Designing an antibody Fv against GpW

The surface of GpW covered by the antibody was formed by two helices and the loops next to them. It combined a hydrophobic patch of alanine, isoleucine and leucine side chains with exposed backbone groups and charged residues. The GpW used here came from Gammaproteobacteria, and the binder was an Fv, a pair of heavy and light variable domains.

Target sequence: MAYTLEQYEALKAAIAEGALSVRFADRQVTYRSIDEMIRILRLMESDLGLNANSNGGRRFASFSKGF

Starting Fv: VH: QVQLQESGPGLVKPSETLSLTCTVSGGSIENYFWSWVRQPPGKGLEWIGYIINKEFRKYNPSLKSRLTISVDMSKSQFSLTLSSATAADTAVYYCARSGFGKLGGAIDYWGQGTLVTVSS VL: DIVMTQSPLSLPVTPGEPASISCRSSQSLLNSNGKTNLAWYLQKPGQSPQLLIYLVSNRASGVPDRFSGSGSGTDFTLKISRVEAEDVGVYYCMQKTAYSSTFGQGTRLEIK

Co-folded model of the target and the binder:
Amino acid sequence: MAYTLEQYEALKAAIAEGALSVRFADRQVTYRSIDEMIRILRLMESDLGLNANSNGGRRFASFSKGF
Amino acid sequence: QVQLQESGPGLVKPSETLSLTCTVSGGSIENYFWSWVRQPPGKGLEWIGYIINKEFRKYNPSLKSRLTISVDMSKSQFSLTLSSATAADTAVYYCARSGFGKLGGAIDYWGQGTLVTVSS
Amino acid sequence: DIVMTQSPLSLPVTPGEPASISCRSSQSLLNSNGKTNLAWYLQKPGQSPQLLIYLVSNRASGVPDRFSGSGSGTDFTLKISRVEAEDVGVYYCMQKTAYSSTFGQGTRLEIK
């Protein structure tokens, strides 16, 4: 199942804002827990090629050290 | 009731690493923001950063290069290390919990605070 | 990063009189879900901070109804309808966005 970068950024922002709901385009998803949201965030990273050590000059230090 | 308690050395020499641990009792360590906040003597509160479930961290940009926050889920503890300490790091350090959803990330529990002095 | 500016920084009040504290952010605090993560804390002398108000206007458990919060966008206000001696301390606003959290400088409320 393909994810978009826009969906990834929306979920990441919701986690950081302390929300359990994320608006994707014109629908809203409510998660059971933040743990579920983080698990889905990691799936999105894998699908999009955004792993913990692969910023490729663009790697997000924010995942290991903050946003 | 949830309780948070800071522990660690009260005196740190300049250039050494400041290290603190927060022990969480009376509640789950999972699915909360676990935050550090500091207050230099006579000054205001400064947010340091947080961790969620080992995997998601956010740091104050001014401290980020020297800062590590970690959690030990099995011990219900989270910790702070701040390398290359200077006198400017002298402060009361608070650990804190924030919830998700209803509270909007507001801190609902604070530790007692512990003074750390950076002095030779 | 988002700067939170409080005014006044010092607020002497006669007991029984109202008090008002302003907090302004350098940019809008409205998040993508239409909520605003703005909180108020009180630090009484010699104590840890305690939560008063969350999400702009909601009182935390056990907080008296003489405390109220309001505002939107970049401008926020904490009001105390009748100040009591136990309200002495330093009041902080705090924001939480996707990128960081920041506190205001604090407002010291004193009985005059």

Residues were numbered sequentially along each chain, without a standard antibody scheme. Binder residues are labelled heavy or light, and all others belong to GpW. Every structure and binding effect described here was predicted by a model, and none was an experimental finding.

At the start, the heavy chain covered the hydrophobic residues: heavy F56 lay against target K12, I15, A16, L41 and F67, heavy I52 against I34 and I38, and heavy F100 against G18, L20 and I34. The light chain gathered around target E17. A script chose the changes, and each candidate was built on and compared with the template, meaning the best design up to that point.

Candidate 1. Heavy S98G removed a small polar side chain at the base of CDR-H3, where the serine had made no lasting contact with GpW. Predicted affinity rose, and this became the template. The glycine made no steady contact either, but the Fv shifted on the target. Glycine may have let the loop settle differently, although the contacts themselves did not explain the gain.

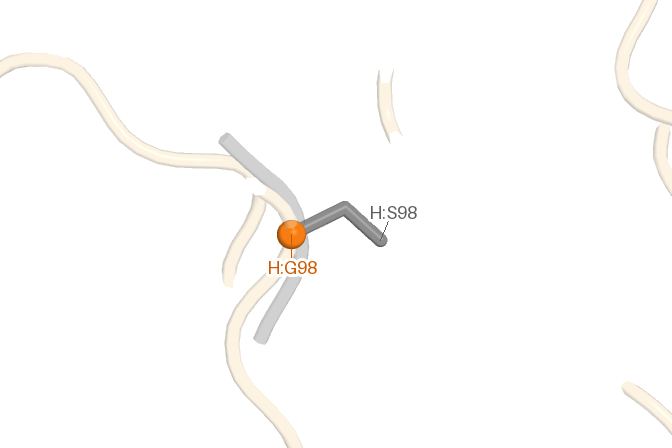
Heavy S98G, with no target residue near enough to draw; the close-ups show old side chains in gray, new ones in orange and target residues in blue. Here and below, any dashes link polar atoms that lie close in one sampled model; the discussion ignores those that don't recur across predictions.

Candidate 2. Heavy F33L+Y50D replaced two aromatic residues. Heavy F33, in CDR-H1, had rested on target A16 and G18, while heavy Y50, in CDR-H2, had only grazed A16. The pair ranked worse and was dropped. The leucine just brushed A16, the aspartate found no steady partner, and the pose moved. Heavy I52 traded target I38 for I15, and hydrogen bonds to the target backbone were rearranged. A flat ring probably covered the small alanine and glycine better than leucine did, but the new negative charge could also have been responsible.

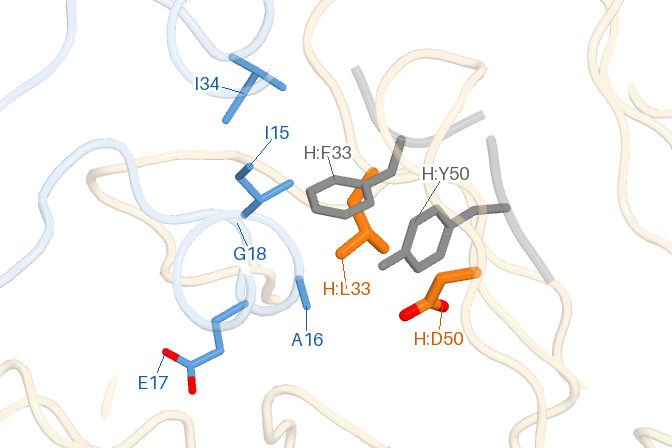
Heavy F33L+Y50D with target I15, A16, E17, G18 and I34.

Candidate 3. Heavy N31V was combined with light A98L. The asparagine, in CDR-H1, had hydrogen-bonded to the backbone of target D35, and the alanine, in CDR-L3, had sat against A13. Predicted affinity fell sharply, so the template stayed. The model could not place this Fv reliably, leaving no new contacts to inspect. Valine's side chain cannot form a hydrogen bond, and leucine needs more room than alanine, so either change was a plausible cause.

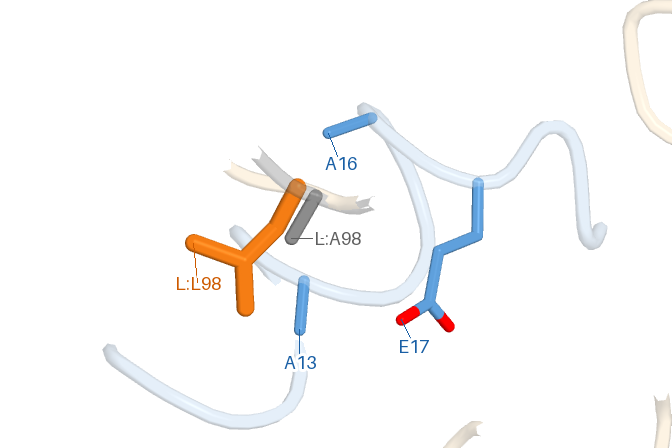
Light A98L beside target A13, A16 and E17.

Candidate 4. Heavy E55Y came with light A98K. The glutamate, in CDR-H2, had touched target I38 and held R42 through both a salt bridge and a hydrogen bond from its own backbone; light A98 had touched A13. Together the changes were predicted to be advantageous, and both were carried forward. The tyrosine lay against I38 and R42 and hydrogen-bonded to E45, while the lysine reached across A13 and E17. The extra packing may have outweighed the lost salt bridge, and the rise in positive charge may have suited the nearby glutamates. Light position 98 evidently had room for a long, flexible side chain, though that did not settle whether branched leucine fitted there.

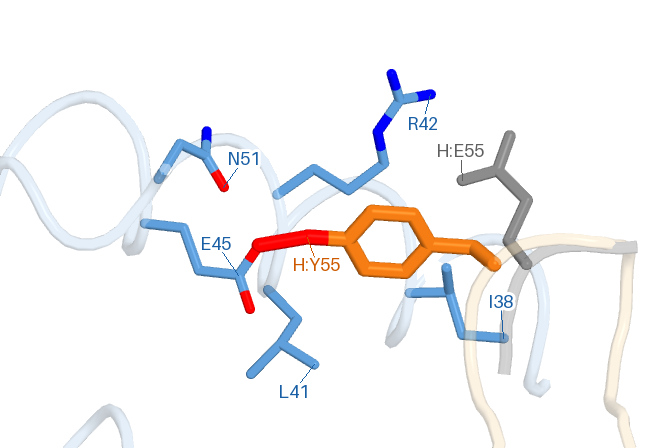
Heavy E55Y with target I38, L41, R42, E45 and N51.

Candidate 5. Heavy N31V+F56E was joined by light N31H. Heavy N31 had bonded to the backbone of target D35, heavy F56 in CDR-H2 had nestled among K12, I15, A16 and L41, and light N31 in CDR-L1 had leaned on E17. This combination was predicted to be severely damaging and was discarded. No dependable binding geometry emerged. Putting a carboxylate on a largely hydrophobic patch was probably costly, but heavy N31V had now appeared in two large losses, and the histidine's share was unknown.

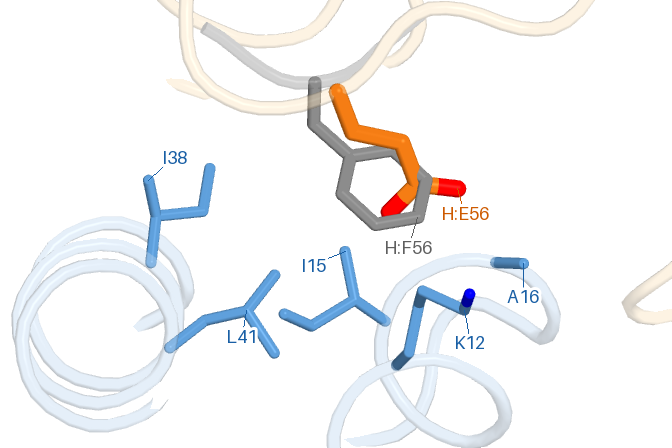
Heavy F56E, overlaid on the template's pose, with target K12, I15, A16, I38 and L41.

Candidate 6. Heavy I52L+Y55Q altered two CDR-H2 residues. The isoleucine had contacted target I38, and the tyrosine had covered I38 and R42 while bonding to E45. The changes were predicted to be tolerated, with no real gain, and the template was kept. The leucine moved to I34 and the glutamine hydrogen-bonded to R42. Heavy F100 picked up A19 and L20, but heavy F56 let go of K12 and A16, heavy N31 lost its bond to D35, and heavy E30 came close to the like charge of D35. Gains and losses appeared to cancel.

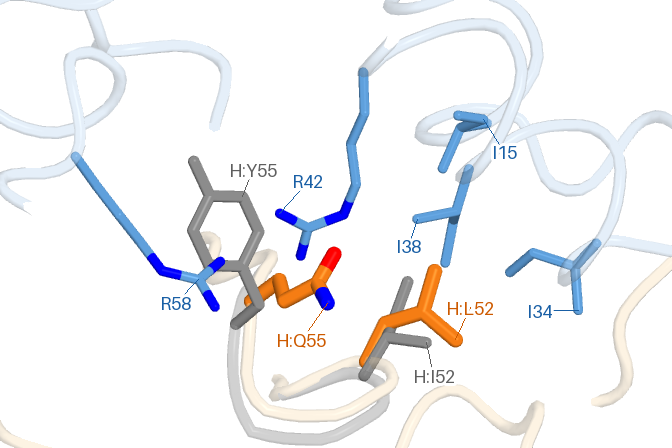
Heavy I52L+Y55Q, with the template overlaid on the new pose, beside target I15, I34, I38, R42 and R58.

Candidate 7. Heavy G104R was paired with light K96Q. The glycine, in CDR-H3, had been at the edge of contact with target E17, and the lysine, in CDR-L3, had only skimmed A16. The pair was expected to help, and it gave the next template. The arginine lay along G18 and A19, and the glutamine hydrogen-bonded to the backbone of A16. Heavy F100 gained contact with L20, while light K98 lost E17. Both new residues seemed suited to this stretch of small target residues, whose backbone was accessible to a long side chain or an amide, but their contributions could not be separated.

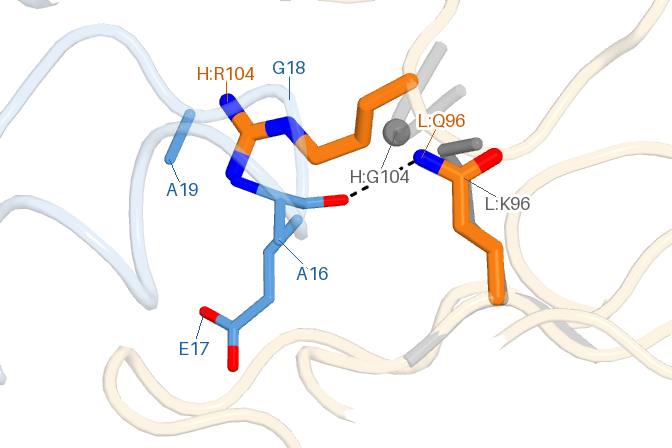
Heavy G104R and light K96Q with target A16, E17, G18 and A19.

Candidate 8. Heavy F100W enlarged the CDR-H3 ring that had lain on target G18, L20 and I34. Predicted affinity was essentially unchanged, so phenylalanine stayed in the template. Tryptophan touched the same residues. The site apparently accepted either aromatic side chain, with no evident reward for the larger one.

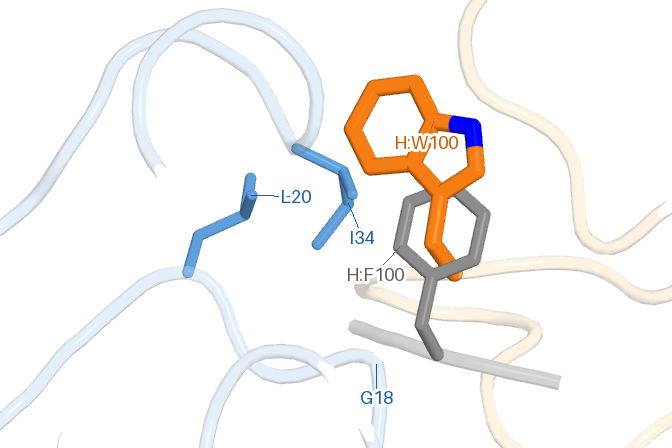
Heavy F100W against target G18, L20 and I34.

Candidate 9. Heavy F56L was made together with light T97Y. The phenylalanine had been surrounded by target K12, I15, A16, I38 and L41, whereas the threonine, in CDR-L3, had lightly touched A16 and E17. The candidate ranked far worse and was set aside. Its position on GpW was too uncertain to interpret. Leucine kept the hydrophobic character but may have underfilled the space between the helices; alternatively, the bulky tyrosine may have crowded the light chain's side of the interface.

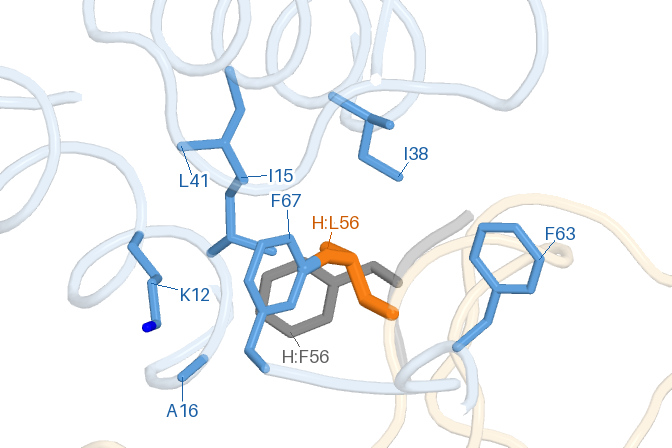
Heavy F56L with target K12, I15, A16, I38, L41, F63 and F67.

Candidate 10. Heavy F100T accompanied light N37W. The ring had covered target G18, L20 and I34, and the asparagine, in CDR-L1, had hydrogen-bonded to the backbone of E17. A steep fall in predicted affinity followed, and neither change was retained. The model found no convincing way to seat the Fv. Threonine probably covered too little of the surface that both aromatics had reached, and tryptophan was unlikely to reproduce the compact amide's bond. Either loss might have been enough.

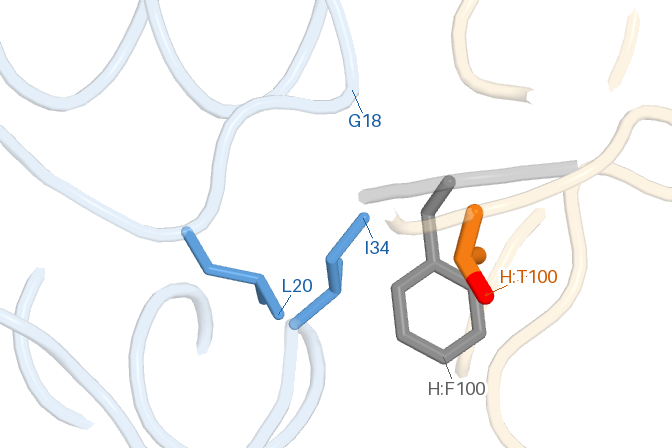
Heavy F100T, overlaid on the template's pose, with target G18, L20 and I34.

Candidate 11. Heavy Y59L was combined with light Q96T. The tyrosine, in CDR-H2, had no steady target partner, while the glutamine had bonded to the backbone of target A16. These changes were expected to hurt, and the template stood. Heavy L59 likewise made no stable contact, and the threonine merely grazed A16. Heavy F100 also lost L20, and light S32 lost a hydrogen bond to E17. Threonine was probably too short to replace the glutamine's bond, although an indirect effect of heavy Y59L remained possible.

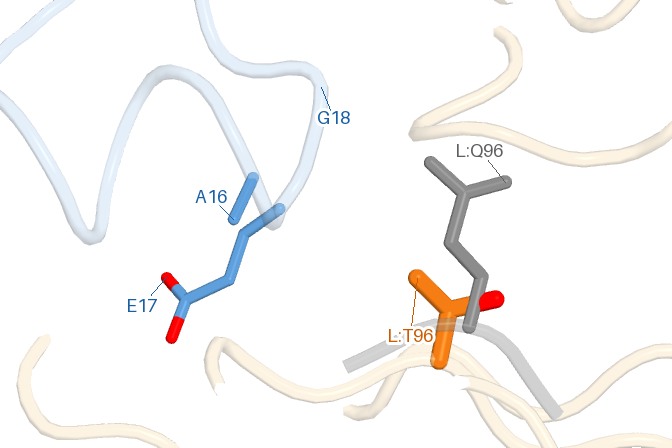
Light Q96T near target A16, E17 and G18.

Candidate 12. Heavy Y55P+R57N changed the residues flanking heavy F56. In the current template the tyrosine had rested on target R42, and the arginine had made no persistent contact. The candidate ranked about level with the template and did not replace it. Proline still lay against R42, and the asparagine stayed clear of the target. Together with the glutamine in candidate 6, this suggested that heavy position 55 did not require an aromatic ring.

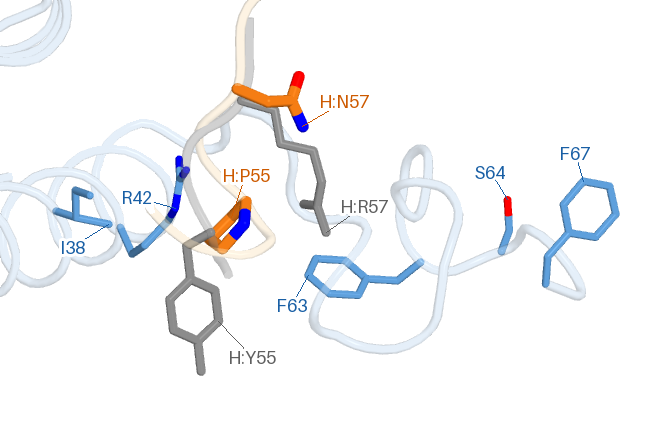
Heavy Y55P+R57N with target I38, R42, F63, S64 and F67.

Candidate 13. Heavy F33I+F56V exchanged two rings for branched aliphatic side chains. Heavy F33 had covered target A16 and G18, and heavy F56 had contacted K12, I15, A16, I38 and L41. Predicted affinity dropped a long way, and the pair was rejected. No trustworthy complex was obtained. Both replacements were hydrophobic, so the likely problem was size and shape, at one site or both.

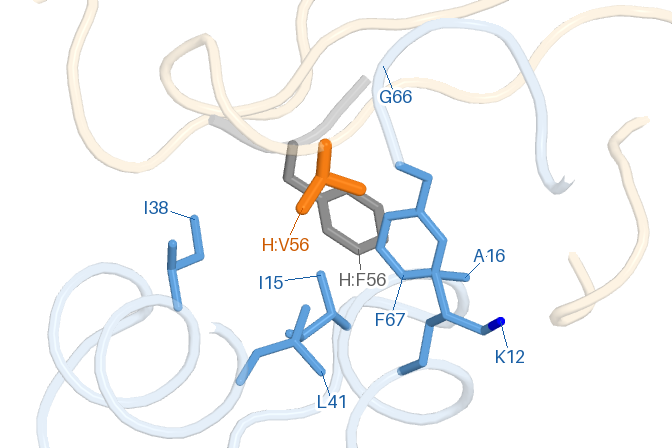
Heavy F56V with target K12, I15, A16, I38, L41, G66 and F67.

Candidate 14. Heavy F33W+Y55P+F56L altered the ring on target A16 and G18, the tyrosine on R42, and the ring between the two helices. The set was predicted to be very damaging, leaving the template as it was. The binding mode could not be resolved. Proline had been tolerated in candidate 12, which directed suspicion to the other two changes. Every candidate lacking heavy F56 had fared very badly, but each had carried additional changes, and here tryptophan might also have been too large for heavy position 33.

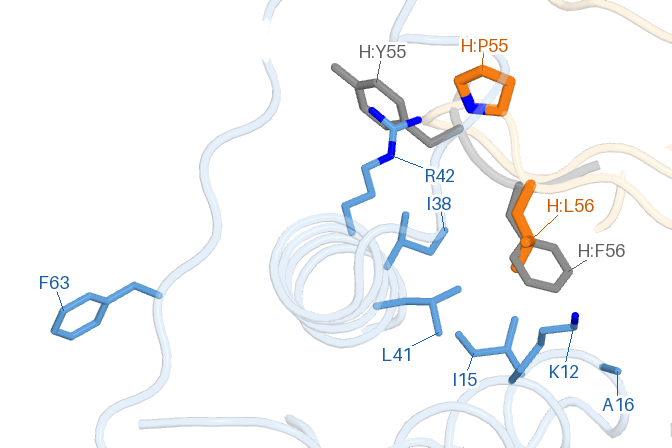
Heavy Y55P+F56L with target K12, I15, A16, I38, L41, R42 and F63.

Candidate 15. Heavy E30H+I52S+F100W touched all three heavy CDRs. The glutamate had made no steady contact, the isoleucine had lain against target I34 and I38, and the phenylalanine had covered G18, L20 and I34. This candidate ranked better and became the template. The histidine hydrogen-bonded to D35, the serine only brushed I34 and I38, and the tryptophan rested on L20 and I34. Heavy N31 gained packing on D35, a bond from its own backbone to D35 and another to the backbone of I34, while heavy F33 lost A16. Since heavy F100W alone had been neutral, the gain more likely involved the other changes. Replacing an acid near D35 with a hydrogen-bond partner, perhaps helped by the room serine left, may have let CDR-H1 fit more closely.

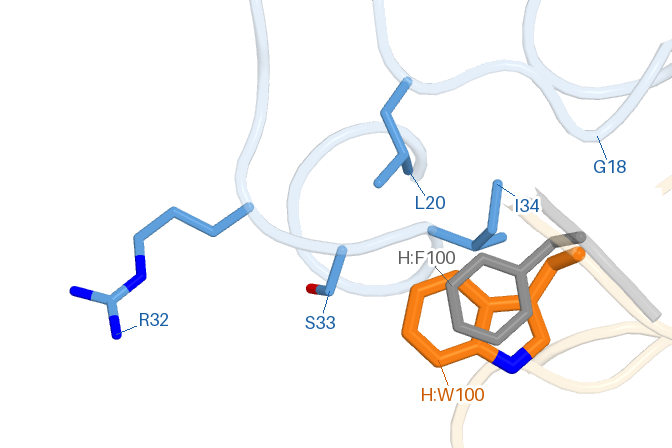
Heavy F100W with target G18, L20, R32, S33 and I34.

Candidate 15 was the best design overall and ranked far better than the starting Fv, with a confidently predicted interface. It carried heavy E30H+I52S+E55Y+S98G+F100W+G104R and light K96Q+A98K.

Final Fv: VH: QVQLQESGPGLVKPSETLSLTCTVSGGSIHNYFWSWVRQPPGKGLEWIGYISNKYFRKYNPSLKSRLTISVDMSKSQFSLTLSSATAADTAVYYCARGGWGKLRGAIDYWGQGTLVTVSS VL: DIVMTQSPLSLPVTPGEPASISCRSSQSLLNSNGKTNLAWYLQKPGQSPQLLIYLVSNRASGVPDRFSGSGSGTDFTLKISRVEAEDVGVYYCMQQTKYSSTFGQGTRLEIK

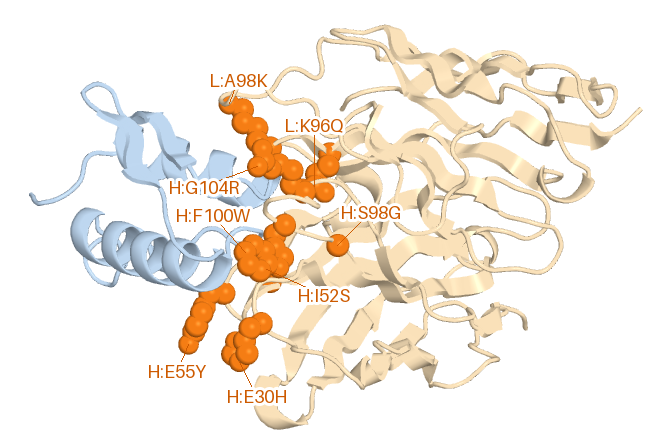
The whole final complex, with GpW in pale blue, the Fv in pale orange and side chains that differ from the start as orange spheres.

The predictions favored a binder with aromatic side chains at three sites: phenylalanine at heavy 56 among target K12, I15, A16, I38 and L41; phenylalanine at heavy 33 over I15, G18 and I34; and phenylalanine or tryptophan at heavy 100 on L20 and I34. Around these they favored hydrogen-bonding side chains, with heavy H30, N31 and N53 at target D35, light Q96 and N37 at the backbone of A16 and E17, and light S32 at E17. Long side chains suited heavy 104, along target G18 and A19, and light 98, over A13. Glycine was preferred to serine at heavy 98, while heavy 52 and 55 accepted varied residues.

The changes to avoid, according to the predictions, were shrinking the three aromatics, placing an acid on the hydrophobic patch, and replacing the amides that reached the target backbone with residues unable to make the same bonds. Because these unfavorable changes always came in combinations, the warnings rested on recurring patterns and chemistry, and no single change was isolated as the cause.